Engineer: The target is a HicA family toxin from a type II toxin-antitoxin system: MRTRPATPAEVDSWLTVLQQRGHLHHAQSGPDNTWTVQRERHSRPWTLHHPVLAMDWIEELVREIQQENPETRR

The starting binder is an antibody Fv: VH: EVTLKESGPALVKPTQTLTLTCTFSGFSFSTSRVAVGWIRQPPGKALEWLANIYYSDDKLYNPSLKNRLTISKDTSKNQVVLTMTNMDPVDTATYYCARAIDGAFNVWGQGTMVTVSS VL: DIQMTQSPSSLSASVGDRVTITCLASEDVETMLAWYQQKPGKAPKLLIYATDKLQSGVPSRFSGSGSGTDYTLTISSLQPEDFATYYCQQASKLPFTFGGGTKVEIK

A model of the two together, with the target as the first chain:
């Protein structure tokens, strides 16, 4: 669980890791603390409009990954 | 069972500061990735979001009211406090606290009616 | 701010009818859309979150759909206890905003 407020750098770090591990097709930072993410190559792009809202989305994605592959959690 | 309950004054004079406390049970900021938010509803009108506070101590405020609102939490007491300065008769409403997950408010308190009048 | 426009503002229907309520957002809310039920003198109750996910304890006659700016709440077979006002709420951009409500009356 996070013990400190969300930062844009933390969001960037998480999205980079998720993309490198194949859980996102694309992630890109945008202006004014926004991020565009795409789950799969053919998925509609999604915009995250605040660091706190972005971290909520990321935490939900991580929860989904852990339920789908509990043996591969590290 | 998850419950939340609002407490504070029923009557406030114009220009005074309102302080509302949300006391909750059945969950904790130490064990759950949740937020507690405040929403108000003027009589016969729609709901208006005021503020959220997260388990992480992230705070979000409605920009139209940001200069008037302060939200805080006491994790050990299972309490969230909202302070709203410079009250005006248009701020007369029922004030609710509610638990939020992913921006949806899934459990609400019963609400407390606050009247702002001379 | 994202304006949420509900239609109709009120409706009357009979027990057993299929009821459809719509919510239009002034901007794409990317399925970050919730529905609430509120009875007179009571707090709102969450029915649907993330457009189509049923909150625990909510009867399956309630369902949600939509994408982009257009969202719908459906009650497949209206029951007497469904007399209430219904609100949509977006969670995509700050501030979070609610629709003006739809009052459902039983004939």
């Amino acid at each position: 669980m996070r013990t400190r407020p969300a930062t844009p750098a933390e969001v960037d770090s998480w999205l980079t890791v998720l993309q490198q591990r194949g859980h996102l097709h694309h992630a890109q930072s945008g202006p004014d603390n926004t991020w565009t993410v795409q789950r799969e190559r053919h998925s509609r792009p999604w915009t995250l409009h605040h660091p706190v809202l972005a971290m909520d989305w990321i935490e939900e994605l991580v929860r989904e990954i852990q339920q789908e592959n509990p043996e591969t959690r590290r | 069972e998850v419950t939340l309950k609002e407490s504070g004054p029923a009557l406030v004079k114009p220009t005074q500061t309102l302080t509302l406390t949300c006391t909750f049970s059945g969950f904790s900021f130490s064990t759950s990735r949740v937020a507690v938010g405040w929403i108000r509803q003027p009589p016969g009108k729609a709901l208006e979001w005021l503020a959220n506070i997260y388990y992480s101590d992230d705070k979000l405020y409605n920009p139209s009211l940001k200069n008037r609102l302060t939200i805080s939490k006491d994790t050990s007491k299972n309490q969230v406090v909202l302070t709203m300065t410079n009250m005006d008769p248009v701020d007369t409403a029922t004030y609710y606290c509610a638990r939020a997950i992913d921006g949806a408010f899934n459990v609400w308190g019963q609400g407390t009616m606050v009247t702002v009048s001379s | 701010d994202i304006q949420m426009t509900q239609s109709p503002s009120s409706l009357s229907a009979s027990v057993g009818d299929r009821v459809t309520i719509t919510c239009l957002a002034s901007e794409d809310v990317e399925t970050m859309l919730a529905w609430y039920q509120q009875k007179p003198g009571k707090a709102p109750k969450l029915l649907i979150y993330a457009t189509d996910k049923l909150q625990s304890g909510v009867p399956s006659r309630f369902s949600g759909s939509g994408s982009g700016t257009d969202y719908t709440l459906t009650i497949s077979s209206l029951q007497p206890e469904d007399f209430a006002t219904y609100y949509c709420q977006q969670a995509s951009k700050l501030p979070f905003t609610f629709g003006g409500g739809t009052k459902v009356e039983i004939k």

Where does it sit on the target?

Analyst: The site spans the target's N-terminal loop, Met1 to Ala6, a loop and strand segment from Arg44 to His50, and a helical face bearing Val52, Leu53, Asp56, Trp57, Glu59, Glu60 and Arg63. Binder residues are marked HC for heavy chain or LC for light chain, and unmarked residues are the target's. Numbering is sequential along each chain, with no antibody scheme applied. All structures and outcomes here are model predictions, untested by experiment.

Engineer: The starting design is our running best, then. What does LC Phe96→Leu do in CDR-L3?

Analyst: It is predicted to be harmless, with no real gain, so the running best stays. LC Phe96 rests against target Leu53, whereas the smaller leucine finds no lasting partner, and LC Glu30 also loses its packing against Thr47. Those contacts appear dispensable here.

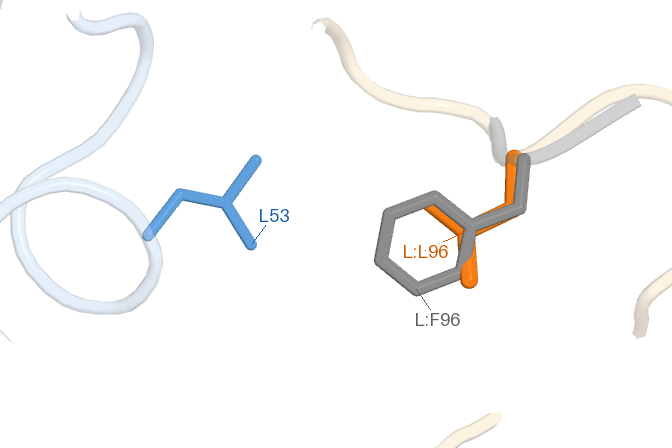
LC Phe96→Leu beside target Leu53, with the old side chain in gray, the new one in orange and target residues in blue. Each close-up shows one of several predicted models, with close polar atoms joined by dashes; a bond that most other predictions lack is treated as absent in the text.

Engineer: How about LC Met32→Phe in CDR-L1?

Analyst: Predicted binding is improved, and this candidate becomes the running best. The methionine lies against target Trp46, while the phenylalanine meets Trp57 on the helix. A rigid aromatic ring plausibly fits this tryptophan-rich patch better than a flexible chain does.

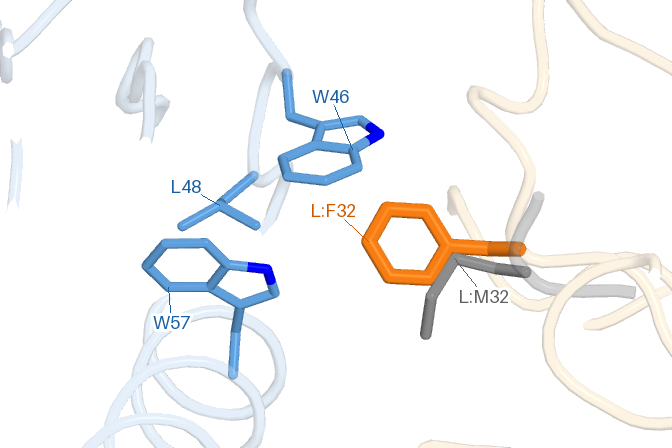
LC Met32→Phe with target Trp46, Leu48 and Trp57.

Engineer: What happens with HC Tyr55→Phe, HC Asp58→Asn, HC Asp102→Asn and LC Lys93→Ala together?

Analyst: The combination is predicted to be very harmful and is dropped. In the running best, CDR-H2 holds the target's N-terminal loop. HC Tyr55 hydrogen-bonds to the Arg2 backbone and to Glu59, while HC Asp58 forms a salt bridge with Arg2 and a hydrogen bond to the Ala6 backbone. HC Asp102 is near Asp56 and Glu60, and LC Lys93 leans on His49. The variant cannot be placed reliably on the target. Losing the hydroxyl and the salt bridge could explain the result, but no mutation is isolated.

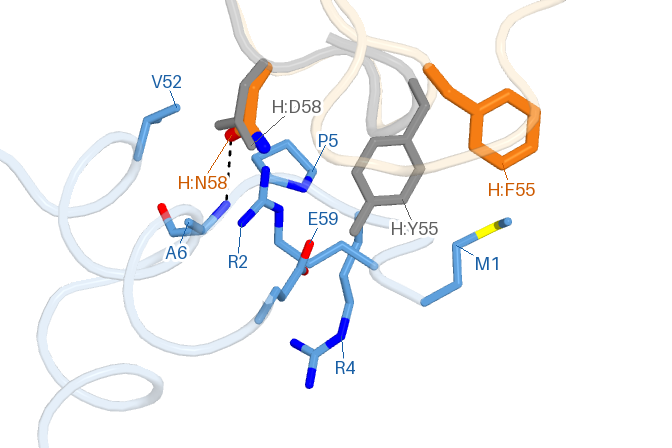
HC Asp58→Asn and HC Tyr55→Phe with target residues including Arg2, Ala6 and Glu59.

Engineer: And HC Asp102→Ser alone, in CDR-H3?

Analyst: That mutation is predicted to be helpful and joins the running best. The aspartate puts a negative charge close to target Asp56 and Glu60. Serine is neutral and only grazes them, so the benefit probably comes from relieving repulsion.

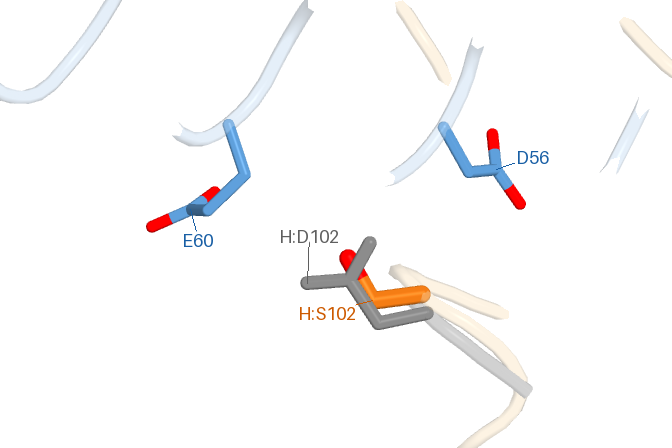
HC Asp102→Ser with target Asp56 and Glu60.

Engineer: What about HC Asp58→Leu in CDR-H2?

Analyst: Predicted binding is greatly reduced, so the aspartate stays. Besides bonding to Arg2 and the Ala6 backbone, it nestles against Pro5 and Val52. Leucine could offer hydrophobic packing but neither polar interaction. That is an inference from chemistry, since the variant has no dependable modelled placement.

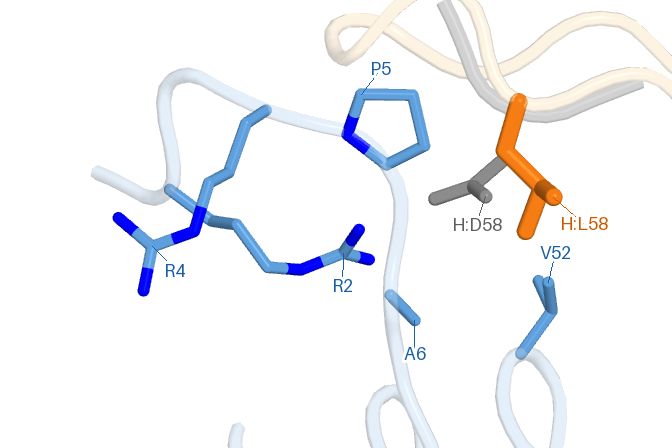
HC Asp58→Leu laid onto the earlier design's pose, with target Arg2, Arg4, Pro5, Ala6 and Val52.

Engineer: How does HC Ser32→Gly in CDR-H1 fare?

Analyst: Predicted binding is essentially unchanged, and the running best keeps its serine. Both residues only brush target Met1, so removing the side chain seems to cost little.

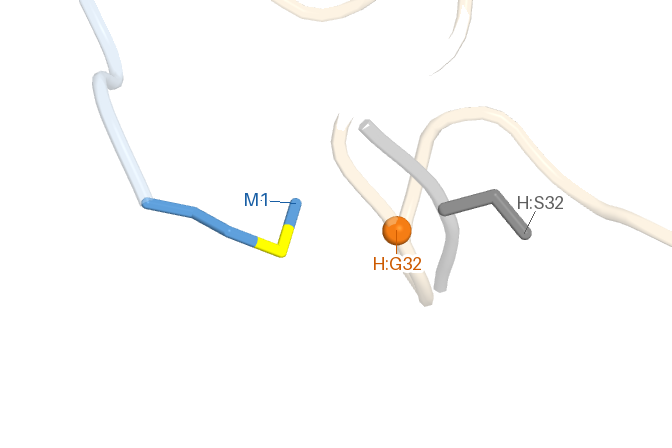
HC Ser32→Gly near target Met1.

Engineer: What is the prediction for LC Leu94→Tyr in CDR-L3?

Analyst: It is predicted to be harmful and is not kept. Leucine fits against both His50 and Leu53, but tyrosine retains only His50. The long, flat ring may match the Leu53 surface less well than a branched aliphatic side chain.

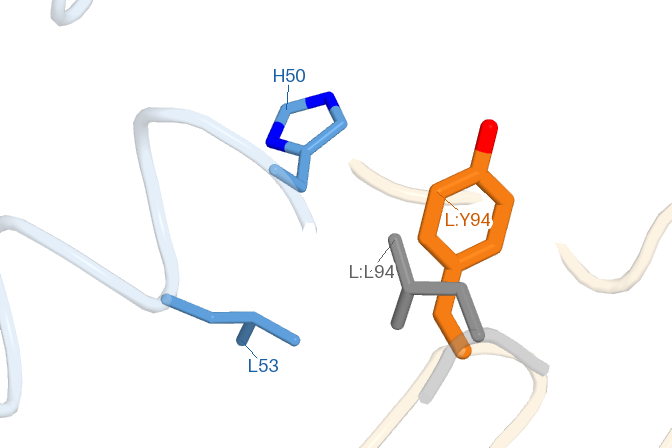
LC Leu94→Tyr with target His50 and Leu53.

Engineer: And HC Thr31→Val in CDR-H1?

Analyst: This one is predicted to be harmless, though it does not displace the running best. It swaps a hydroxyl for a methyl group at the edge of the site, where either residue makes only glancing contact with Met1.

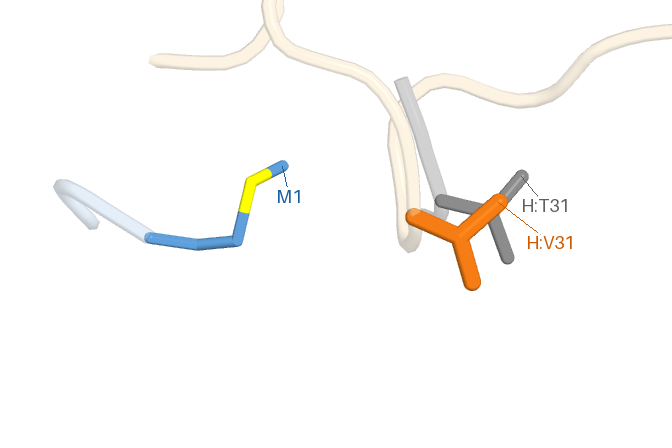
HC Thr31→Val near target Met1.

Engineer: What does HC Asp58→Glu do in CDR-H2?

Analyst: Predicted binding is sharply reduced, and aspartate is retained. Glutamate keeps the Arg2 salt bridge, the Ala6 backbone hydrogen bond and the packing against Pro5 and Val52. Nearby, HC Ser56 loses its hydrogen bond to Arg2 and HC Tyr55 gains one. These contacts do not explain so large a drop, although the extra methylene may strain a closely fitted arrangement.

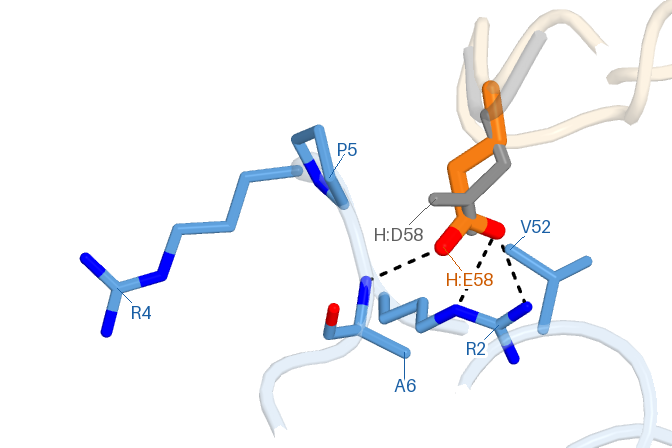
HC Asp58→Glu with target Arg2, Arg4, Pro5, Ala6 and Val52.

Engineer: How about its neighbor, HC Asp57→Tyr?

Analyst: With predicted binding about unchanged, the running best stands. The aspartate hardly reaches Pro5, and the tyrosine has no persistent target contact, which suggests this position contributes little to the interface.

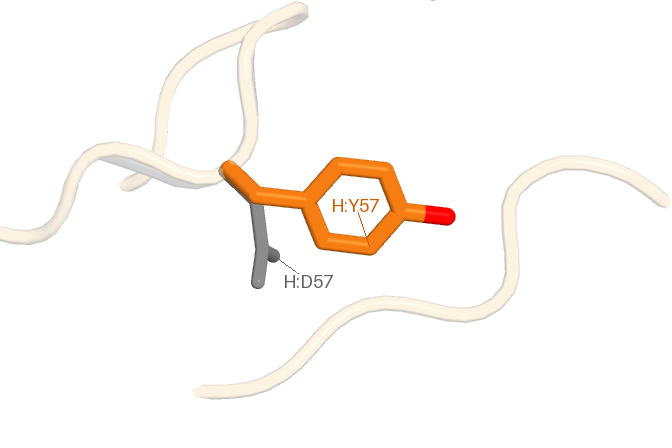
HC Asp57→Tyr, with no target residue close enough to be drawn.

Engineer: What happens with LC Lys93→Gln in CDR-L3?

Analyst: It is predicted to be harmless, but is not carried forward. Glutamine lies against His49 as lysine does, so the positive charge seems unnecessary. LC Phe32 also picks up contact with Trp46, without an evident benefit.

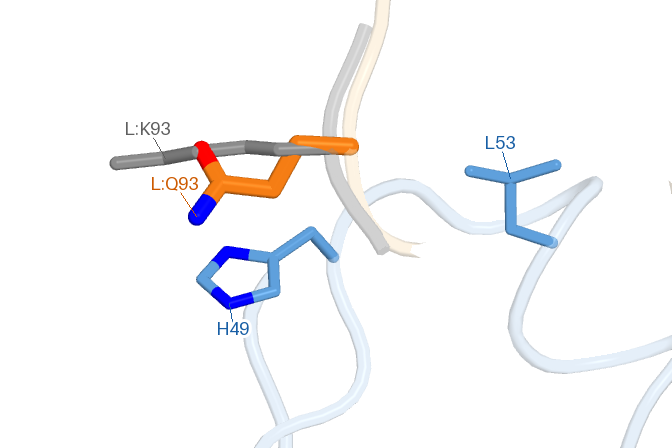
LC Lys93→Gln with target His49 and Leu53.

Engineer: And HC Ser32→Val in CDR-H1?

Analyst: Predicted binding is again practically unchanged, so serine remains. Valine skims Met1 just as serine and glycine do, and its added bulk appears to find no use.

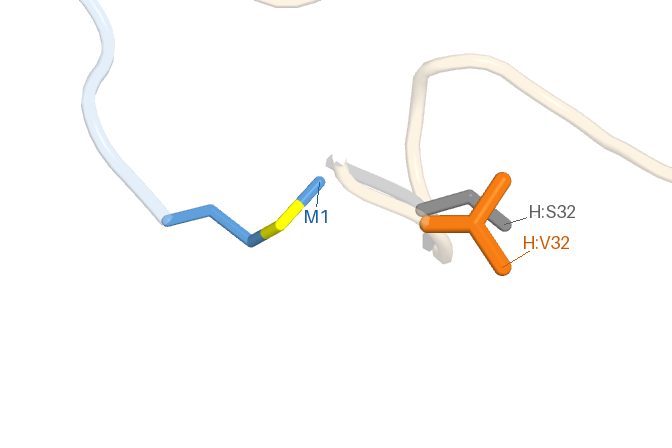
HC Ser32→Val near target Met1.

Engineer: How does a candidate with HC Thr31→Val, HC Ser56→Glu, LC Thr31→Ile and LC Ser92→Asp compare?

Analyst: It is predicted to be very harmful, and none of it is kept. HC Glu56 in CDR-H2 gains a backbone hydrogen bond with Arg4 but lacks the serine's hydrogen bond to Arg2. HC Tyr55 loses its Arg2 packing and its bond to Glu59. HC Arg33 leaves Met1 and bonds with Asp56 and the Val52 backbone, but comes near the positive Arg2.

LC Ile31 makes firmer contact with Trp46, while LC Asp92 and HC Val31 stay peripheral. The disturbance around Arg2 may outweigh the gains. HC Thr31→Val alone is predicted to be harmless, but the other mutations cannot be separated.

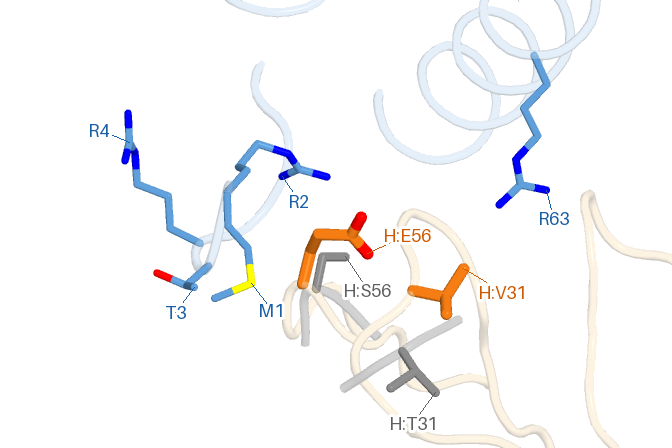
HC Ser56→Glu and HC Thr31→Val with target Met1, Arg2, Thr3, Arg4 and Arg63.

Engineer: What about HC Thr31→Trp, HC Ala104→Arg, HC Asn106→Asp and LC Glu30→Gln together?

Analyst: Predicted binding is improved, and all four enter the running best. LC Gln30 in CDR-L1 preserves the glutamate's packing against Trp46 and Thr47 and its hydrogen bond to the Thr47 backbone. HC Trp31 gives up a faint Met1 contact, and HC positions 104 and 106 in CDR-H3 have no stable target contact before or after.

The gains lie elsewhere: HC Ser30 now meets Met1, HC Ser32 meets Glu59, and HC Arg33 meets Asp56. Meanwhile HC Arg33 comes off Met1, and HC Tyr55 stops packing against Met1 and Arg2. The loops may settle differently against the helix, but no single mutation can take the credit.

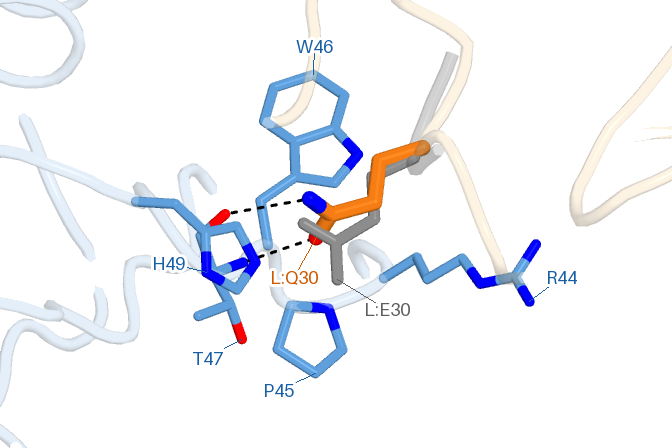
LC Glu30→Gln with target Arg44, Pro45, Trp46, Thr47 and His49.

Engineer: What is predicted for HC Ser30→Arg, HC Ser102→Arg, LC Asp28→Asn and LC Gln30→Arg?

Analyst: This set leaves predicted binding greatly reduced, so the running best holds. LC Asn28 loses the aspartate's salt bridge to Arg44, and LC Arg30 keeps Trp46 but lets go of Thr47. HC Arg30 loses Met1, and HC Ser32 and HC Arg33 lose contacts with the helix. HC Arg102 forms a salt bridge with Glu60, yet also approaches the positive Arg63. Adding positive charge near target arginines may contribute, along with the lost contacts.

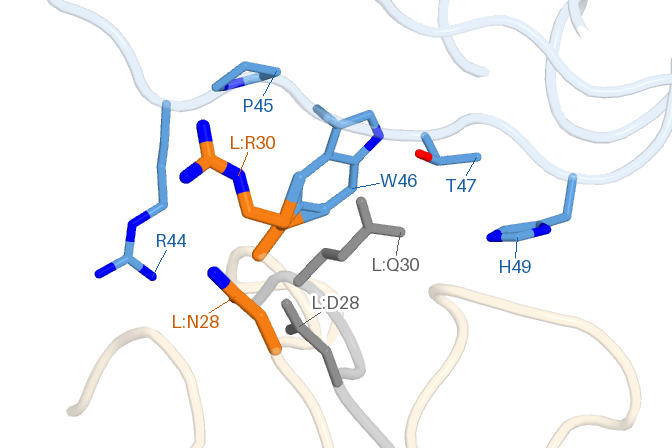
LC Gln30→Arg and LC Asp28→Asn with target Arg44, Pro45, Trp46, Thr47 and His49.

Engineer: And LC Ser92→Asn in CDR-L3?

Analyst: The mutation is predicted to be harmless, and the running best stays as it is. Serine lightly touches His49 and Leu53. Asparagine extends to Thr47 as well, but all of these contacts remain marginal.

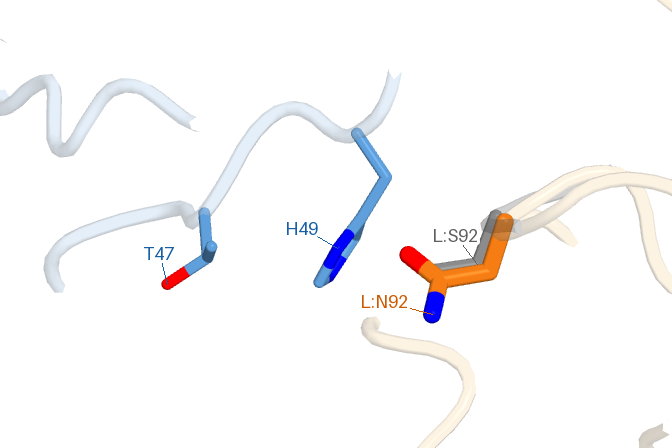
LC Ser92→Asn with target Thr47 and His49.

Engineer: How do HC Tyr54→Ser, HC Asp58→Gly, HC Leu60→Arg and LC Phe96→Met fare together?

Analyst: They are predicted to be very harmful and are discarded. In the running best, HC Tyr54, HC Asp58 and HC Leu60 all press against Val52, HC Tyr54 hydrogen-bonds to Asp56, and LC Phe96 meets Leu53. No trustworthy arrangement emerges for the variant. Stripping the packing around Val52 along with the Arg2 salt bridge is a plausible cause, though each mutation's share is unknown.

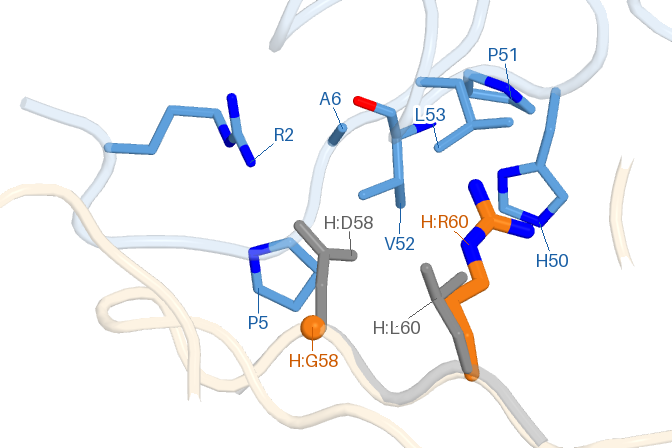
HC Asp58→Gly and HC Leu60→Arg laid onto the earlier design's pose, with target residues including Arg2, Ala6, Val52 and Leu53.

Engineer: What about HC Ser30→Val, LC Asp28→Phe, LC Phe32→Lys and LC Phe96→His?

Analyst: Predicted binding is reduced, and the candidate is set aside. HC Val30 still meets Met1, and LC His96 still meets Leu53. However, LC Phe28 cannot replace the Arg44 salt bridge, and LC Lys32 lies against Trp46 instead of Trp57. Those CDR-L1 losses are the likeliest explanation, but neither is isolated.

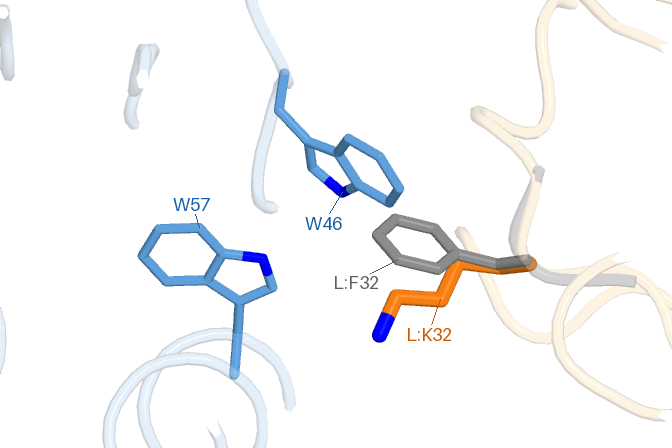
LC Phe32→Lys with target Trp46 and Trp57.

Engineer: Which design comes out best overall?

Analyst: The one carrying LC Met32→Phe, HC Asp102→Ser, HC Thr31→Trp, HC Ala104→Arg, HC Asn106→Asp and LC Glu30→Gln. Its predicted binding is greatly improved over the start, and its interface is modelled with confidence.

Its sequence is: VH: EVTLKESGPALVKPTQTLTLTCTFSGFSFSWSRVAVGWIRQPPGKALEWLANIYYSDDKLYNPSLKNRLTISKDTSKNQVVLTMTNMDPVDTATYYCARAISGRFDVWGQGTMVTVSS VL: DIQMTQSPSSLSASVGDRVTITCLASEDVQTFLAWYQQKPGKAPKLLIYATDKLQSGVPSRFSGSGSGTDYTLTISSLQPEDFATYYCQQASKLPFTFGGGTKVEIK

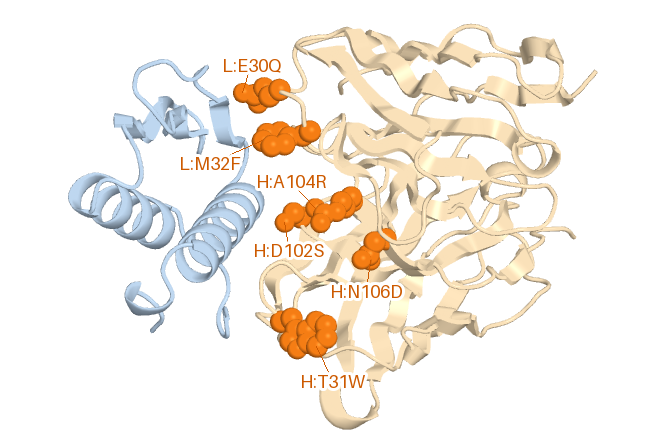
The whole final complex, with the target in pale blue, the binder in pale orange and side chains that differ from the start as orange spheres.

Engineer: So what does this target want from a binder?

Analyst: The predictions most clearly favor aspartate at HC 58, bridging to target Arg2 and bonding to the Ala6 backbone. Neither leucine nor the similarly charged glutamate substitutes for it. They also favor phenylalanine at LC 32 against Trp57, leucine over tyrosine at LC 94 against His50 and Leu53, and a small, neutral serine at HC 102 beside Asp56 and Glu60.

With less certainty, because the evidence comes from combined mutations, they favor keeping HC Tyr54 and HC Leu60 around Val52, HC Ser56 beside Arg2, LC Asp28 paired with Arg44, and a side chain at LC 30 that bonds to the Thr47 backbone. HC 31, 32 and 57 and LC 92, 93 and 96 tolerate the single mutations tried. The predictions argue against disturbing the CDR-H2 contacts with Arg2, placing an acid at HC 102 beside the acidic helix and, more tentatively, adding positive charge near Arg44 or Arg63.